# Nanobody contacts with glycerol-3-phosphate cytidylyltransferase

A loop tryptophan stands out in this site on bacterial glycerol-3-phosphate cytidylyltransferase, touched by both CDR1 and CDR3 of the starting nanobody. The site also includes a second tryptophan, two neighboring phenylalanines and a lysine-rich stretch.

Target sequence: MEKVITYGTFDLLHWGHIRLLERARALGDHLTVVLSTDEFNKLKGKEAFHNFEQRKYLLEAIKHVDVVIPETAWDQKITDIQSNEINIFVMGDDWEGQFDFLTPYCDVCYLERTKDISTTYIKEQLAQA

Starting nanobody: QVQLVESGGGLVQAGGSLRLSCTASGYTGIFAPMAWYRQAPGKERELVAAIFPEGGTNYADSVKGRFTISRDNTKNTVSLQMDSLKPEDTAVYYCNAKSPSLSSPSPEEFWGQGTQVTVSS

All structures and binding effects here come from computer prediction, not measurement. Numbering runs sequentially along each chain, without an antibody scheme. Each design modifies the template, the best nanobody so far, and is compared with it.

## 1. Ile30 to Leu

Ile30 in CDR1 rests against the target's Trp74. If it becomes Leu, the nanobody is predicted to bind about equally well, so the template stays. Leu keeps that contact and adds a backbone hydrogen bond with the target's Leu43. The two similarly sized hydrocarbon side chains apparently suit the ring equally.

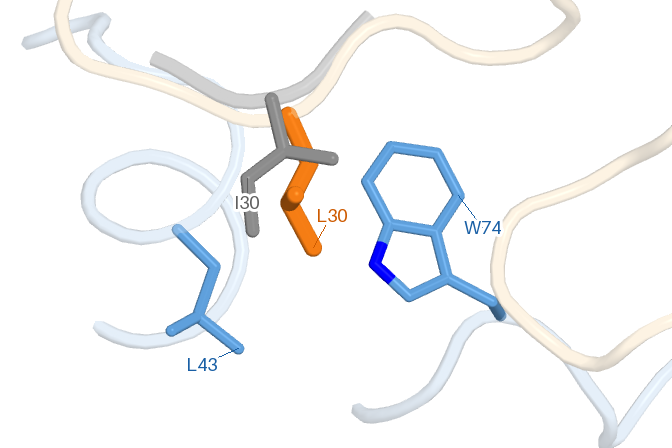
Ile30 to Leu beside Leu43 and Trp74, with the old side chain gray, the new one orange and target residues blue. Throughout, dashed lines are the polar contacts of just the one model drawn; the text goes by what most predictions agree on, which may be fewer bonds.

## 2. Pro33 to Leu

Pro33 in CDR1 touches the target's Trp95. With Leu introduced, the computed verdict is improvement, and this design becomes the template. Leu contacts both Trp95 and the target's Gln98, probably covering more surface with its longer reach. The binder's Lys98 gains a hydrogen bond to the backbone of target Asp94, although its Asn58 loses contact with target Phe101.

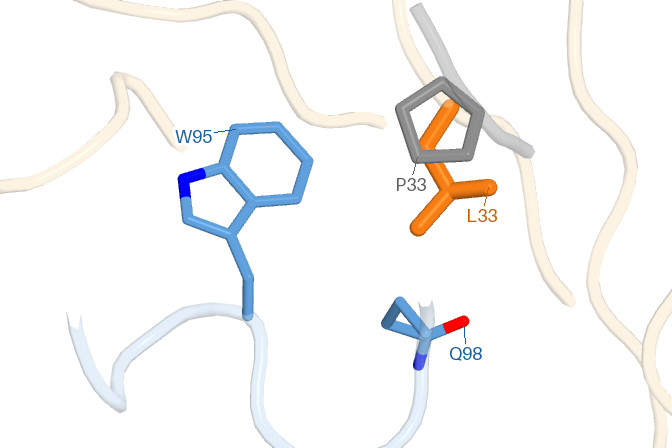
Pro33 to Leu, with the target's Trp95 and Gln98.

## 3. Ala50 to Val and Phe52 to Gly

In CDR2, Ala50 grazes the target's Gln98, while Phe52 lies against its Phe99 and Phe101. The prediction is that these replacements greatly weaken binding, and neither is kept. No reliable bound arrangement emerges. Removing a ring from an aromatic cluster is a plausible cause, but Val50 may contribute.

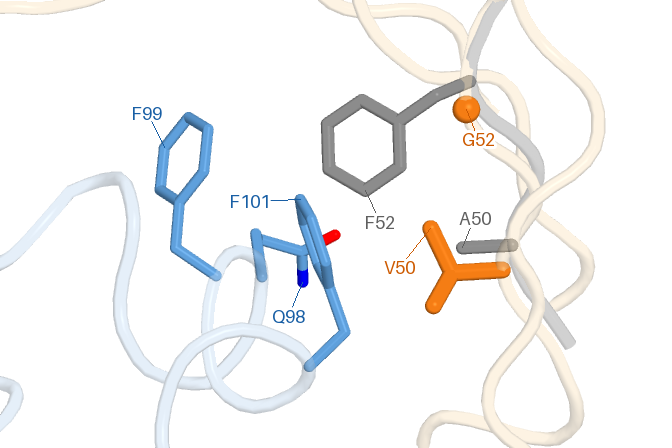
Phe52 to Gly and Ala50 to Val, with the target's Gln98, Phe99 and Phe101.

## 4. Leu33 to His and Glu54 to Phe

Leu33 contacts the target's Trp95 and Gln98, and Glu54 in CDR2 meets its Trp74 and Asp75. With both replaced, predicted affinity falls sharply, and the template stands. The complex is too uncertain to read. A polar ring at 33 or a bulky hydrophobic one at 54 could be responsible.

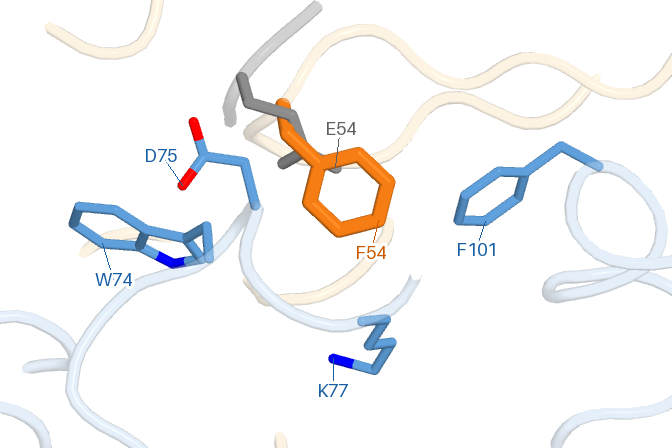
Glu54 to Phe, with the target's Trp74, Asp75, Lys77 and Phe101.

## 5. Gly29 to His and Ser104 to Tyr

Gly29 in CDR1 skirts the target's Leu43, Lys44 and Gly45, while Ser104 in CDR3 brushes its His17 and Thr119. If both are replaced, the nanobody is expected to bind far worse, so the pair is dropped. The model cannot place the binder with confidence. Either position may lack room for a ring.

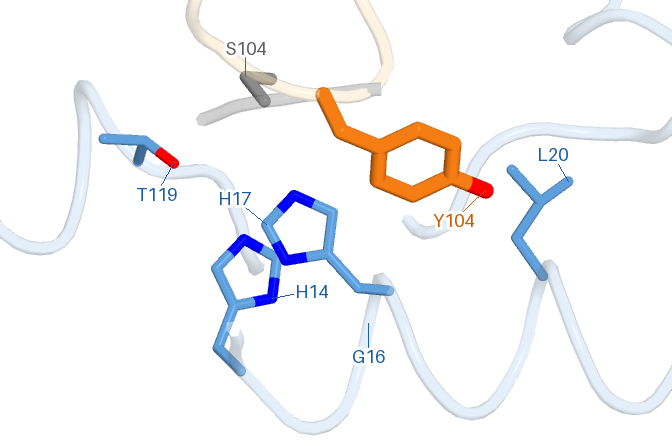
Ser104 to Tyr, with target residues including His14, His17 and Thr119.

## 6. Tyr27 to Trp and Ser103 to Asp

Tyr27 in CDR1 hydrogen bonds to the backbone of the target's Lys44. Ser103 in CDR3 touches target Asp11 and uses its backbone to bond with His14 and His17. With the pair introduced, the predicted verdict is improvement, and both enter the template.

Trp27 keeps the Lys44 bond and also leans on the target's Lys46, whose hydrocarbon stem can suit a broad ring. Asp103 holds only the His17 bond. The contacts point toward Trp27, though this design cannot separate the two.

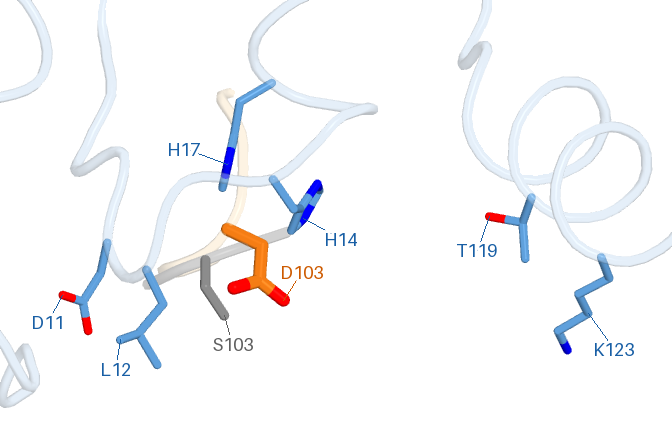
Ser103 to Asp, with target residues including Asp11, His14, His17 and Thr119.

## 7. Pro53 to Phe and Asp103 to Thr

Pro53 in CDR2 sits against the target's Trp74, and the backbone of Asp103 bonds to its His17. Modelling suggests that these replacements weaken binding greatly, and they are set aside. No dependable complex results. Losing proline's rigidity could reshape CDR2, and branched Thr could disturb CDR3.

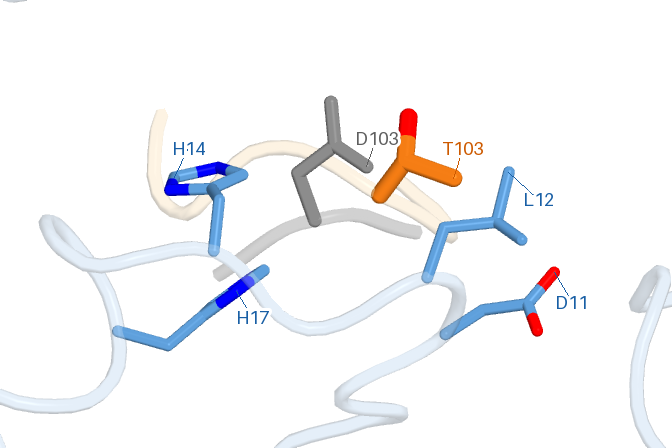
Asp103 to Thr, with the target's Asp11, Leu12, His14 and His17.

## 8. Asp103 to Ile and Pro107 to Gln

Asp103 has its backbone bond to the target's His17, while Pro107 in CDR3 rests on target Asp94 and Trp95. With these two replacements, computed affinity drops steeply, and the template is unchanged.

Ile103 reaches the target's Leu12 and bonds through its backbone to His14 and His17. Gln107 keeps proline's partners and adds hydrogen bonds with Asp94. These richer contacts do not explain the loss.

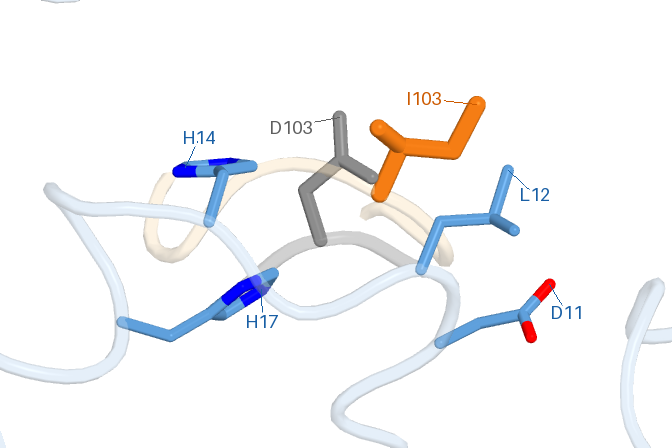
Asp103 to Ile, with the target's Asp11, Leu12, His14 and His17.

## 9. Trp27 to Tyr

Trp27 bonds to the backbone of the target's Lys44 and lies along Lys46. If Tyr is restored, the nanobody is predicted to bind far worse, so Trp stays. Tyr preserves the hydrogen bond but loses the Lys46 contact. This isolates position 27 and suggests that the larger ring matters, at least with Asp103 present.

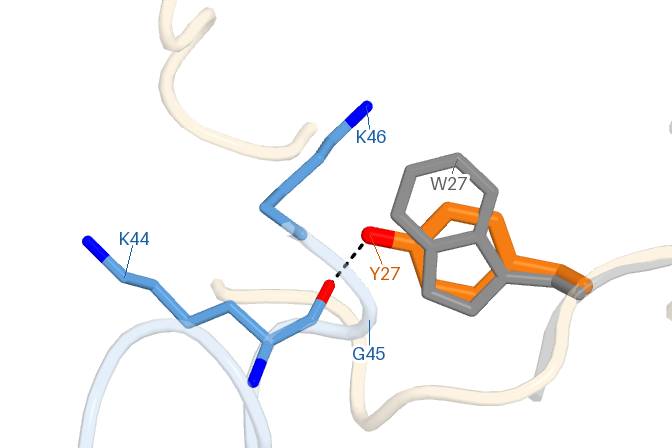
Trp27 to Tyr, with the target's Lys44, Gly45 and Lys46.

## 10. Phe31 to Trp and Pro100 to Asn

Phe31 in CDR1 only grazes the target's Trp74. Pro100 in CDR3 touches target Lys44 and makes a backbone hydrogen bond to Lys46. With both replacements, the computed verdict is essentially no change, and the template remains.

Trp31 finds no consistent partner. Asn100 keeps proline's contacts and adds a hydrogen bond to Lys44, which may gain little if it merely replaces bonds to water.

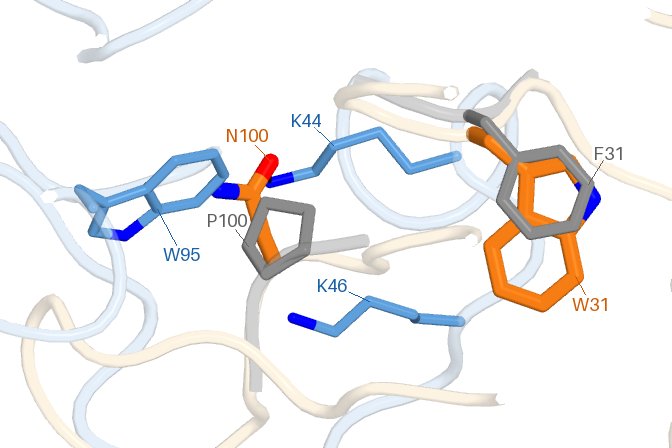
Pro100 to Asn and Phe31 to Trp, with the target's Lys44, Lys46 and Trp95.

## 11. Phe52 to Ser and Ser99 to Gly

Phe52 meets the target's Phe99 and Phe101, while Ser99 in CDR3 lightly touches its Lys44 and Lys46. The expectation from modelling is much weaker binding, and neither replacement is adopted. The binder has no trustworthy placement. As in design 3, losing the ring at 52 is a likely cause, although Gly99 could also loosen CDR3.

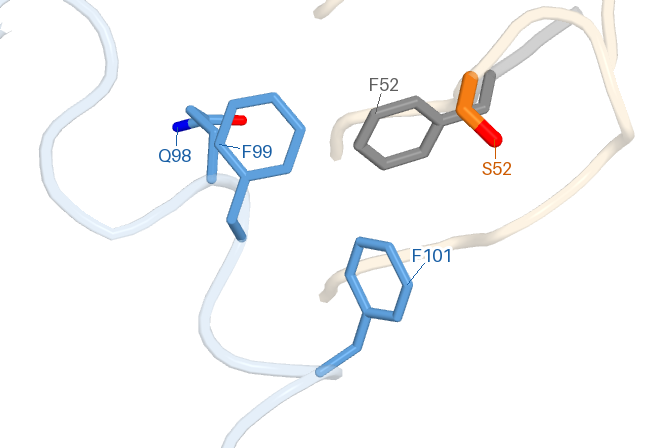
Phe52 to Ser, with the target's Gln98, Phe99 and Phe101.

## 12. Phe31 to Ile and Gly56 to Ile

Phe31 makes glancing contact with the target's Trp74, and Gly56 in CDR2 has no regular partner. With Ile at both positions, predicted affinity rises, and this design becomes the template.

Ile31 makes no lasting target contact, but Ile56 reaches the target's Phe101, and the binder's Phe52 now also meets target Gln98. Extra hydrophobic cover for the phenylalanine patch plausibly explains the gain, though neither replacement is tested alone.

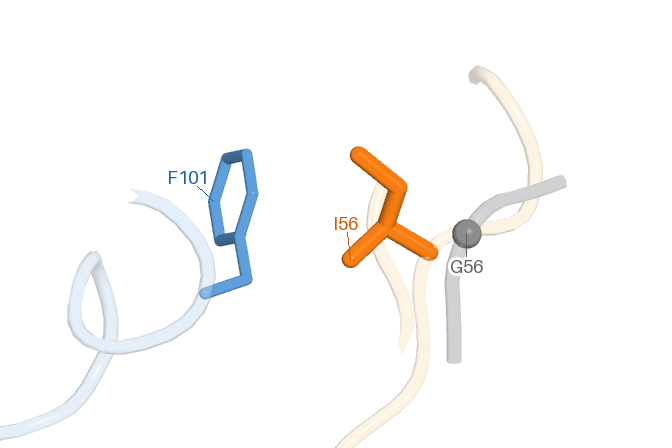
Gly56 to Ile, with the target's Phe101.

## 13. Leu102 to Tyr

Leu102 in CDR3 nestles among the target's Thr9, Lys46, Glu47 and Ala48, and forms backbone hydrogen bonds with its Phe10 and Asp11. If Tyr takes its place, the nanobody is expected to bind worse, so Leu is retained.

Tyr loses all those contacts and only brushes target Thr119. The binder's Trp27, Asp103 and Ser106 also lose interactions. The ring probably does not fit the pocket and displaces the loop.

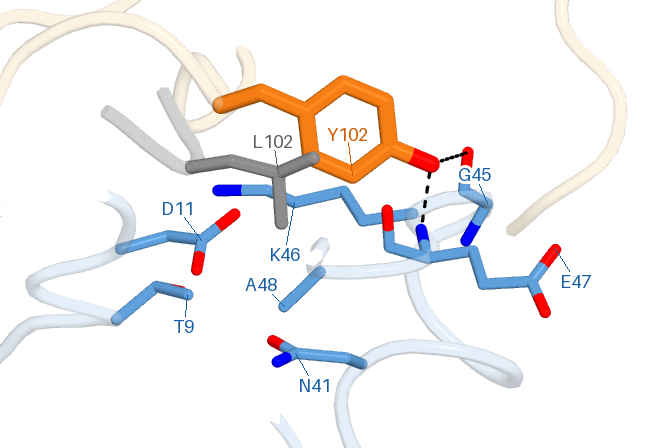
Leu102 to Tyr, with target residues including Thr9, Asp11, Lys46, Glu47 and Ala48.

## 14. Gly29 to His and Leu33 to Val

Gly29 lies at the edge of the target's Leu43, Lys44 and Gly45, and Leu33 spans its Trp95 and Gln98. With the pair introduced, the predicted verdict is severe impairment, and the template holds. No convincing bound structure appears. His29 may crowd the target, as suspected in design 5, or Val33 may be too short.

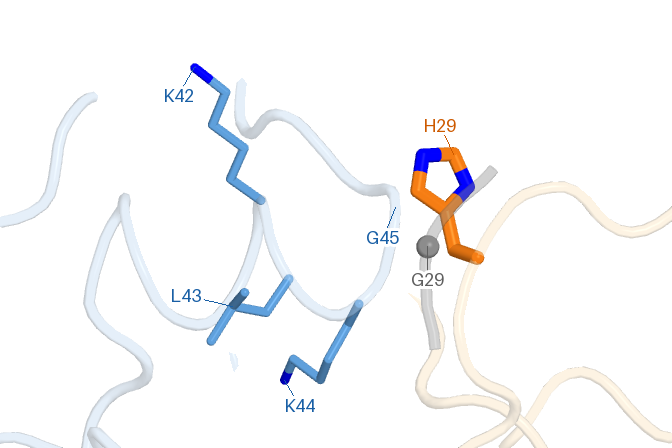
Gly29 to His, with the target's Lys42, Leu43, Lys44 and Gly45.

## 15. Gly29 to Trp and Asp103 to Thr

Gly29 skims the same target stretch. In this template, Asp103 touches the target's Thr119 and bonds through its backbone to His14, His17 and Thr119. The prediction is that these replacements weaken binding greatly, and both are discarded.

Trp29 contacts target Lys44 and Gly45 and bonds to the Lys44 backbone, while the binder's Trp27 loses both its partners. Thr103 keeps the histidine bonds and touches target Asp11 and Thr119, but Leu102 loses its bond with target Phe10. Trp29 may displace Trp27, although Thr103 could share the blame.

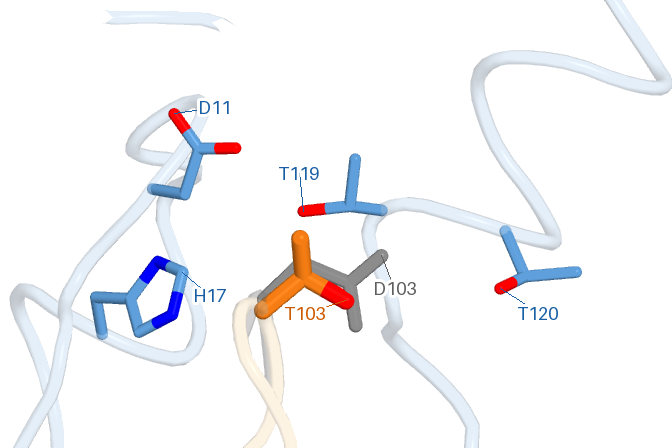
Asp103 to Thr, with the target's Asp11, His17, Thr119 and Thr120.

## What the target favors

Design 12 is the best overall, carrying Trp27, Ile31, Leu33, Ile56 and Asp103. It is predicted to bind far better than the starting nanobody, with moderate confidence in the modelled interface.

Its sequence: QVQLVESGGGLVQAGGSLRLSCTASGWTGIIALMAWYRQAPGKERELVAAIFPEGITNYADSVKGRFTISRDNTKNTVSLQMDSLKPEDTAVYYCNAKSPSLDSPSPEEFWGQGTQVTVSS

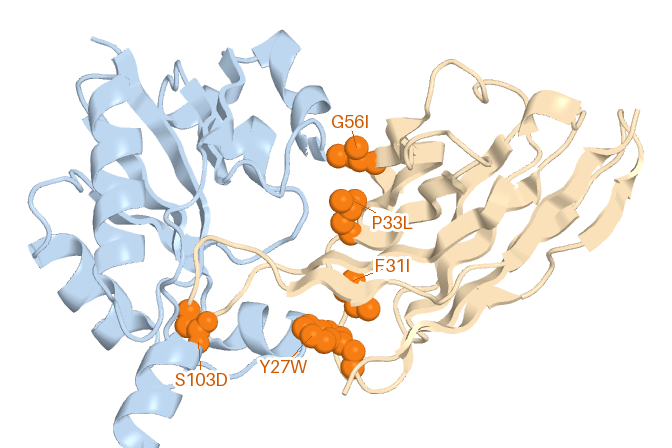
The final complex, with the target pale blue, the nanobody pale orange and side chains differing from the start as orange spheres.

Single replacements give the clearest guidance. The predictions favor Trp over Tyr at binder position 27, against the target's Lys44 and Lys46, and Leu over Pro at 33, across its Trp95 and Gln98. At 102 they favor Leu over Tyr, with the backbone bonded to target Phe10 and Asp11. Ile and Leu serve equally at 30, beside target Trp74.

Paired replacements suggest, less firmly, that the target's phenylalanine patch wants a ring at binder position 52 and a hydrophobic side chain at 56. Position 103 hydrogen bonds through its backbone, and Asp is retained there without a demonstrated benefit of its own.

The predictions disfavor designs with rings at 29, small residues at 52, or branched Thr or Ile at 103, though each comes with a second replacement. Overall, they favor hydrophobic contact that preserves existing backbone bonds, while extra hydrogen bonds alone bring no dependable gain.